# Recognition of MraZ by a helical minibinder

The target was the transcriptional regulator MraZ from Bacteroidota. Its site combined a hydrophobic face on a helix near the C-terminus with neighbouring helices and loops, bordered by charged side chains.

Target sequence: MVTSFIGDYVCRVDDKGRMLFPSAFRKQSKSASPDRYVLKKDIFENCLVIYTIEEWNRQNELIRRNTNPYNREHNQFLREFYRGTVELLLDANGRLLFPKRMLEMIGAIRDLVLTGQDSRIEIWAKERYDAHQFDEQQFAQLAEKILGSSPLSGE

The binder was a 75-residue protein that presented two helices to this surface.

Starting binder sequence: SDAELEAALALYSAIYERLVQIAGRARARIRRARAEGSPEGRRAVRENERRLRFNERLIRKAEMLMQRIIERLMQ

Modelled complex:
């Protein structure tokens, strides 16, 4: 089953970091674990990203296939690779609790925009979302150059 | 060296994550444009589909490179 999130929702987070998760996203979810999510800070943009458990696993499948969870060296590697990743659980009232440090990383005090971007939800401080512009085409062209220049490309 | 492979893995993983995010944004734009049903919407669908195909090719490349690095690091 493939989850597809769509829509922009303005949400408010309280003093403890709790936020009501939009009911529209709950209805759109096809996850077998609809109360569980993974939260991660985006490396390139000043936003957070929410994944369903299935999408998180799909994105990291190569690493999971090539590591043994009972191997100490693999476990240390995985721990460092996933540093800063947090599991979120919906509570009985349909709220998620965000670590305050992650909200601070994106400059969020109170008002957030949650925007559905197909398999993921992005979380922005509202002021930054309204002002945000990112040149995806420029990034893709840069990525092509970086990936194409890798010594590993030629085999 | 292992340090160089780890740095490359971190870089390619970050690029991969960003490309997947961009692909998702393109798919969301396509769905919104199709719901409009206008001539502008149909043009936006075609443009985003072209960008999506380019992006997906890069995603596959990044995955391949990450796999090769992981294999070398894990022997």

All structures and effects on binding described here were computed, not measured. Substitutions were made only in the binder, each set on the best design so far.

## 1. Positions 14, 21 and 63

Tryptophan in place of Ala14, histidine in place of Gln21 and leucine in place of Glu63 were predicted to diminish binding. Ala14 had rested against target Ile43 and Phe44, Gln21 had hydrogen-bonded to target Glu122, and Glu63 had lacked a steady partner. The variant could not be placed reliably, so crowding by the large indole was only a possible cause.

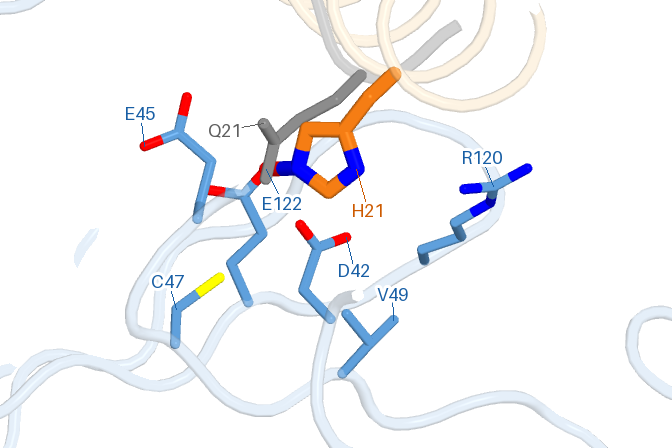
Histidine in place of Gln21 near target Arg120 and Glu122, with the old side chain gray, the new one orange and target residues blue. The close-ups each come from a single predicted structure, whose polar contacts are dashed; the text follows the consensus of the predictions, so the two can differ.

## 2. Positions 12, 58 and 63

Tryptophan in place of Tyr12, asparagine in place of Leu58 and glutamine in place of Glu63 were predicted to be deleterious. Tyr12 had touched target Leu147 and hydrogen-bonded to Ser150, while Leu58 had covered target Ala140 and Glu144. No dependable binding mode emerged; losing either the hydroxyl or the nonpolar leucine may have contributed.

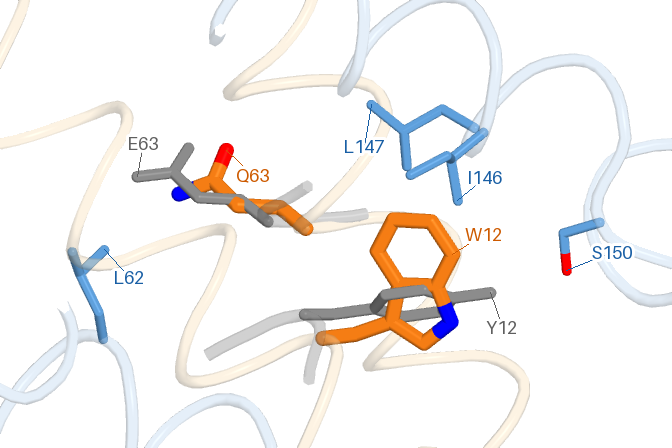
Tryptophan in place of Tyr12 and glutamine in place of Glu63, with target Leu62, Leu147 and Ser150.

## 3. Positions 31 and 63

With serine in place of Arg31 and arginine in place of Glu63, binding was predicted to diminish. Arg31 had hydrogen-bonded to target Ser4, probably beyond a serine's reach. The new arrangement was uncertain, however, and the charge reversal at position 63 could also have mattered.

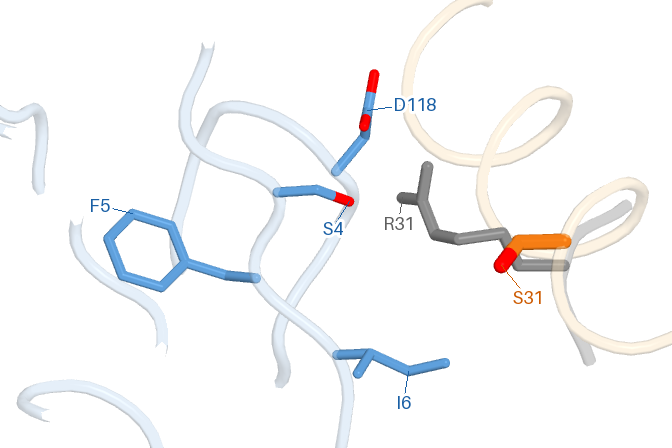
Serine in place of Arg31, near target Ser4 and Ile6.

## 4. Positions 19, 27 and 72

Glutamine in place of Leu19, tryptophan in place of Arg27 and methionine in place of Arg72 were predicted to be strongly deleterious. Leu19 had nestled against target Phe139 and Ala143, Arg27 had paired with target Asp118, and Arg72 had touched target Leu152. The complex became ill defined, plausibly because a polar amide faced a hydrophobic surface and a salt bridge was removed.

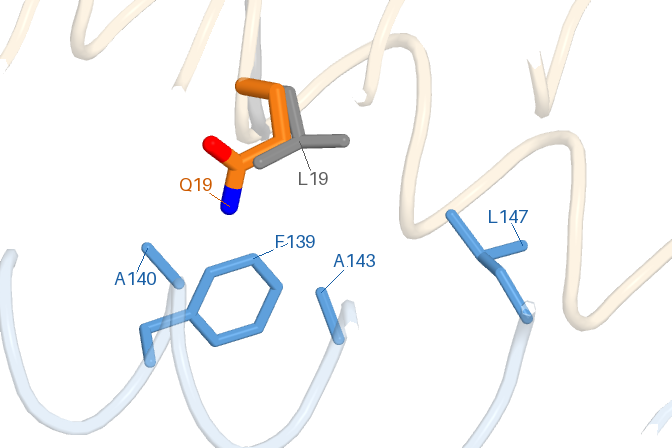
Glutamine in place of Leu19, overlaid on the earlier pose, beside target Phe139 and Ala143.

## 5. Positions 14 and 18

Serine in place of Ala14 and glutamate in place of Arg18 were predicted to diminish binding. Arg18 had lain along target Phe44, Phe134 and Phe139 while forming a salt bridge with target Glu45. Glutamate would offer less surface and repel that carboxylate, although no reliable structure confirmed this.

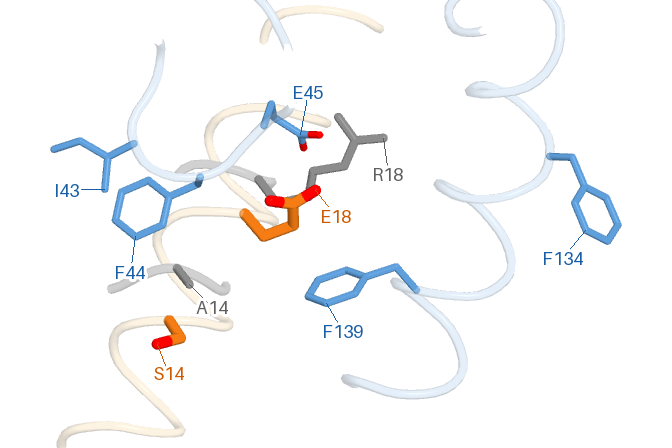
Glutamate in place of Arg18 and serine in place of Ala14, near target Ile43, Phe44 and Glu45.

## 6. Positions 21 and 29

Combining histidine in place of Gln21 with lysine in place of Arg29 was predicted to be deleterious. The original residues had made a hydrogen bond to target Glu122 and a salt bridge to target Glu136, respectively. Polarity and charge were largely preserved, yet the binder's placement became doubtful, suggesting that reach and geometry mattered too.

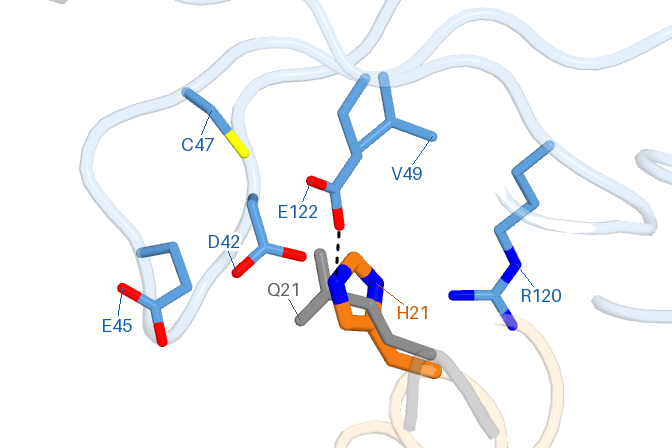
Histidine in place of Gln21, near target Glu45, Arg120 and Glu122.

## 7. Positions 20 and 74

Lysine in place of Val20 and phenylalanine in place of Met74 were predicted to be roughly neutral. Val20 had only grazed target Arg120, and lysine found no lasting partner. Phenylalanine kept the contact with target His74 and added Thr67, while binder Met66 reached target Leu62. The extra packing brought no clear advantage, and the starting sequence remained the best design so far.

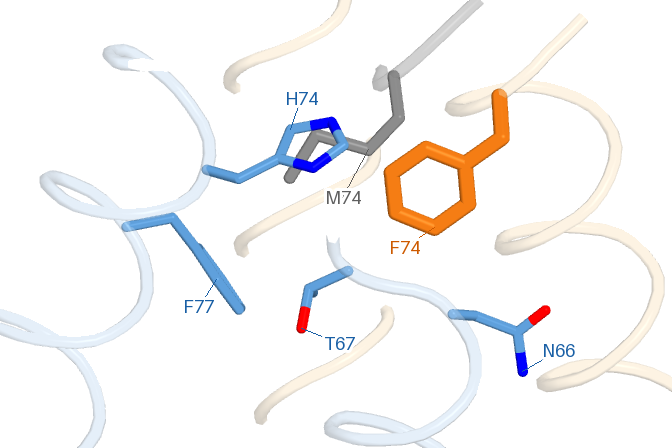
Phenylalanine in place of Met74, beside target Thr67 and His74.

## 8. Positions 6, 14 and 21

Leucine in place of Glu6, aspartate in place of Ala14 and arginine in place of Gln21 were predicted to boost binding greatly. Glu6 had made no steady contact, whereas leucine settled against target Thr67, His74 and Phe77, a partly aromatic patch suited to a nonpolar side chain. The binder shifted, and its Ser1 and the backbone of its Asp2 gained hydrogen bonds to target Glu73.

Other changes looked less favorable. Asp14 retained target Ile43 but not Phe44, Arg21 exchanged the bond to target Glu122 for contact with the like-charged Arg120, and binder Arg18 lost target Glu45 and Phe134. The new N-terminal contacts were a plausible source of the gain, but no substitution was tested alone. All three were carried forward.

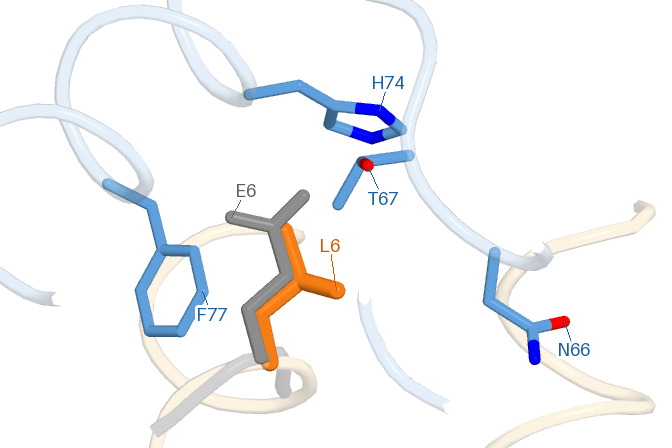
Leucine in place of Glu6, with the old binder overlaid on the new pose, beside target Thr67, His74 and Phe77.

## 9. Positions 61 and 70

Glutamine in place of Lys61 and leucine in place of Ile70 were predicted to diminish binding sharply. Glutamine still touched target Leu147 but lost lysine's hydrogen bond to Ser153. Leucine kept target Asn66 and added Leu62. These modest changes hardly explained so large an effect, though the binder's N-terminus also lost hydrogen bonds to target Glu73.

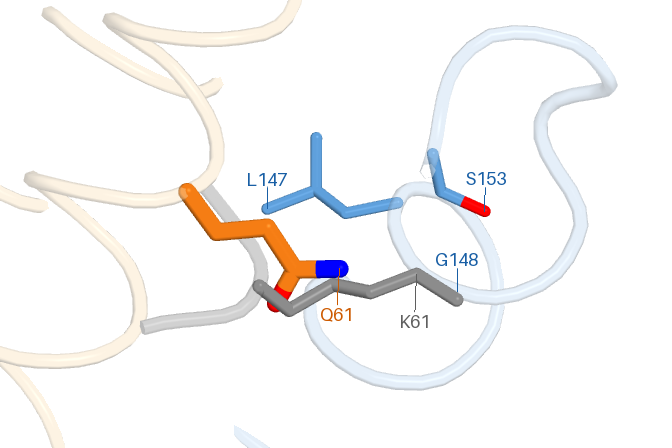
Glutamine in place of Lys61, near target Leu147 and Ser153.

## 10. Positions 2, 61 and 70

Isoleucine in place of Asp2, with leucine in place of both Lys61 and Ile70, was predicted to be highly deleterious. Asp2 had hydrogen-bonded to target His74, something an isoleucine side chain cannot do, and leucine could not reproduce Lys61's bond to target Ser153. Without a trustworthy model of the complex, the contributions remained unresolved.

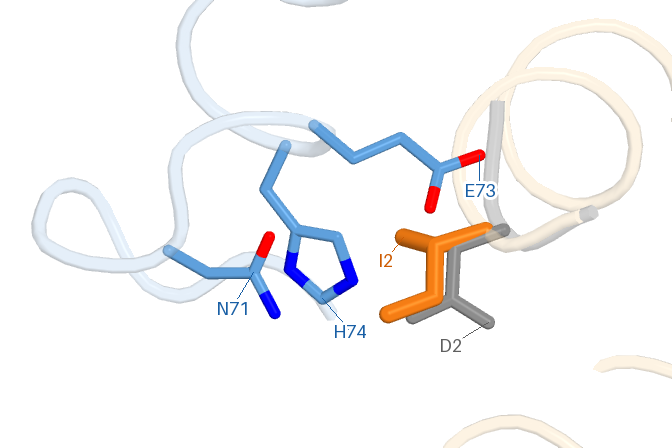
Isoleucine in place of Asp2, overlaid on the earlier pose, near target Glu73 and His74.

## 11. Positions 17, 51 and 73

With isoleucine in place of Glu17 and tyrosine in place of both Arg51 and Leu73, binding was predicted to diminish greatly. Glu17 had formed a salt bridge with target Arg58, Arg51 had hydrogen-bonded to target Gln137, and Leu73 had merely brushed the surface. The variant found no convincing orientation, perhaps for want of those polar links.

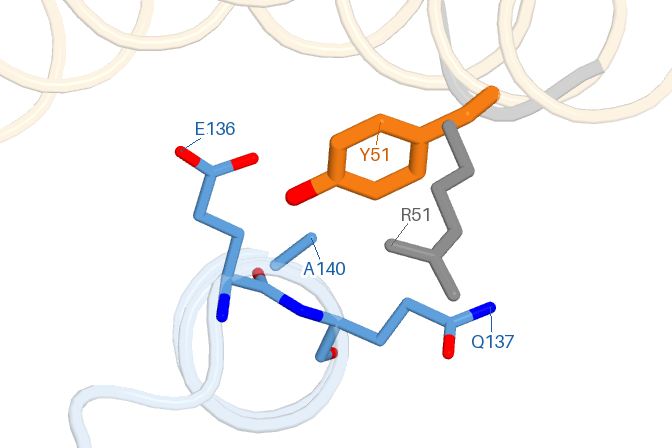
Tyrosine in place of Arg51, overlaid on the earlier pose, near target Gln137 and Ala140.

## 12. Positions 54, 65 and 68

Leucine in place of Phe54, arginine in place of Leu65 and threonine in place of Arg68 were predicted to be severely deleterious. Phe54 had covered target Ala140 and Glu144, but leucine scarcely reached the former. Arg65 hydrogen-bonded to the backbone of target Leu147 while giving up Ser150 and Leu152. Threonine lost Arg68's bonds to the backbone of target Leu152 and Glu155. The new hydrogen bond apparently could not repay these losses.

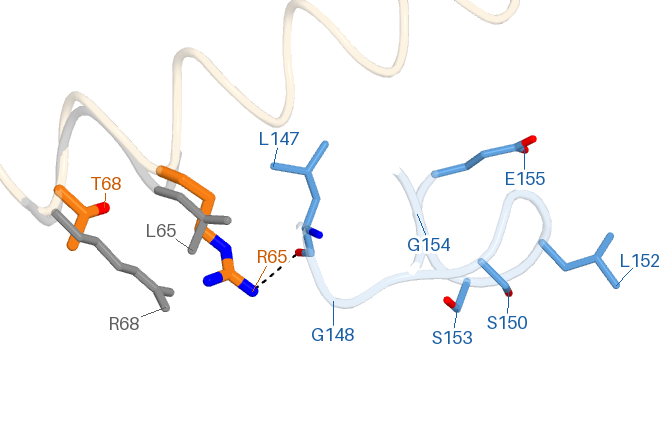
Arginine in place of Leu65 and threonine in place of Arg68, along target Leu147, Leu152 and Glu155.

## 13. Positions 8 and 55

Arginine in place of Ala8 and valine in place of Asn55 were predicted to be beneficial. Alanine had lacked a steady contact, whereas the long arginine lay against target Pro151. Valine, like asparagine, only skimmed target Ala140. Binder Arg68 traded packing against target Leu152 for a bond to the Ser153 backbone. A fuller grip on the target's tail may have helped, though the substitutions were not separated. Both joined the best design so far.

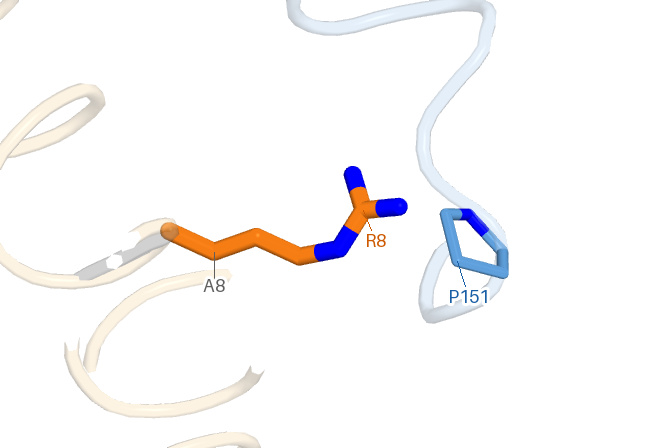
Arginine in place of Ala8, beside target Pro151.

## 14. Positions 9, 19 and 54

Isoleucine in place of Leu9, methionine in place of Leu19 and proline in place of Phe54 were predicted to diminish binding steeply. Leu9 had fitted against target Leu62 and Ile63, and the other two against the target's C-terminal helix. No reliable complex emerged. Proline, which disrupts helical hydrogen bonding, was a likely contributor, but the subtler shape changes could not be excluded.

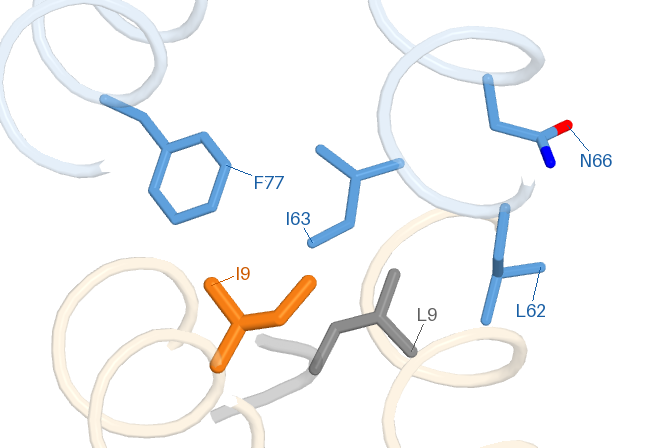
Isoleucine in place of Leu9, near target Leu62, Ile63 and Phe77.

## 15. Positions 58 and 68

Alanine in place of Leu58 and phenylalanine in place of Arg68 were predicted to be strongly deleterious. Alanine kept little of leucine's contact with target Ala140 and Glu144. Phenylalanine touched target Leu152 but could not hydrogen-bond to the backbone as arginine had. A new salt bridge from binder Asp14 to target Arg120 seemed insufficient to compensate.

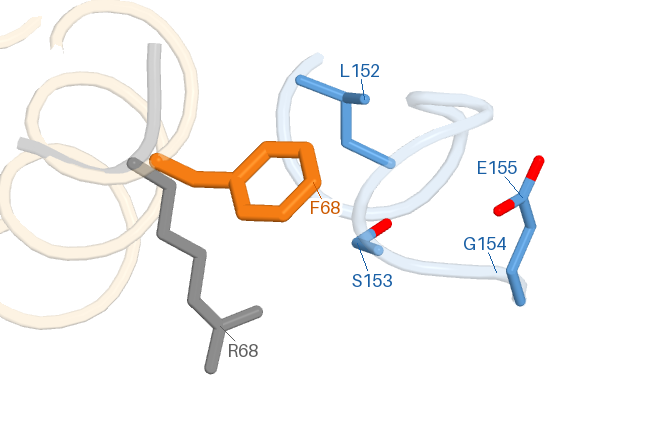
Phenylalanine in place of Arg68, beside target Leu152, Ser153 and Glu155.

## 16. Positions 22 and 61

With asparagine in place of Ile22 and histidine in place of Lys61, binding was predicted to diminish drastically. Position 22 left target Glu136 and Phe139 for a faint contact with Asn66, while position 61 moved from target Leu147 to Ile43, Phe77 and Phe81. Such different partners suggested that the whole binder had moved, and its N-terminus also lost bonds to target Glu73.

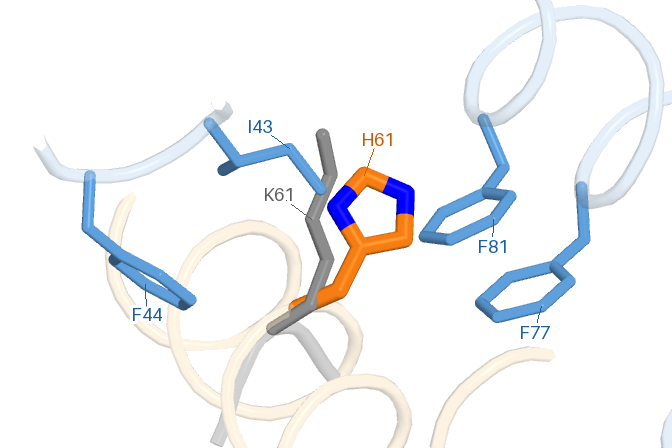
Histidine in place of Lys61, with the old binder overlaid on the new pose, near target Ile43, Phe77 and Phe81.

## What MraZ asked of a binder

Design 13 was the best overall, with a confidently modelled interface and much better predicted binding than the start. It carried the substituted residues Leu6, Arg8, Asp14, Arg21 and Val55.

Final binder sequence: SDAELLARLALYSDIYERLVRIAGRARARIRRARAEGSPEGRRAVRENERRLRFVERLIRKAEMLMQRIIERLMQ

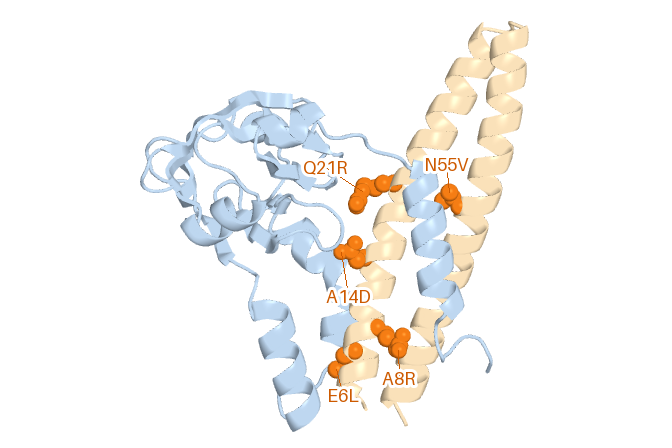
The final complex, with the target pale blue, the binder pale orange and side chains that differ from the start as orange spheres.

Because substitutions came in groups, preferences at single positions remained inferences. The predictions favored substantial hydrophobic or aromatic side chains at binder positions 12, 15, 19, 22, 54, 58 and 65, covering the target from Phe139 to Leu152. Binder Leu6 and Leu9 extended this surface toward target Phe77 and Ile63.

Around that core, the predictions favored a polar binder N-terminus bonded to target Glu73 and His74, glutamate at position 17 opposite target Arg58, and arginines at 18, 25, 29 and 51 facing target Asp42, Glu136 and Gln137. Long basic side chains at binder positions 8, 61 and 68 suited the target's C-terminal end.

They disfavored designs that shrank core side chains or made them polar, put proline within a helix, or removed hydrogen bonds to the backbone of the target's tail.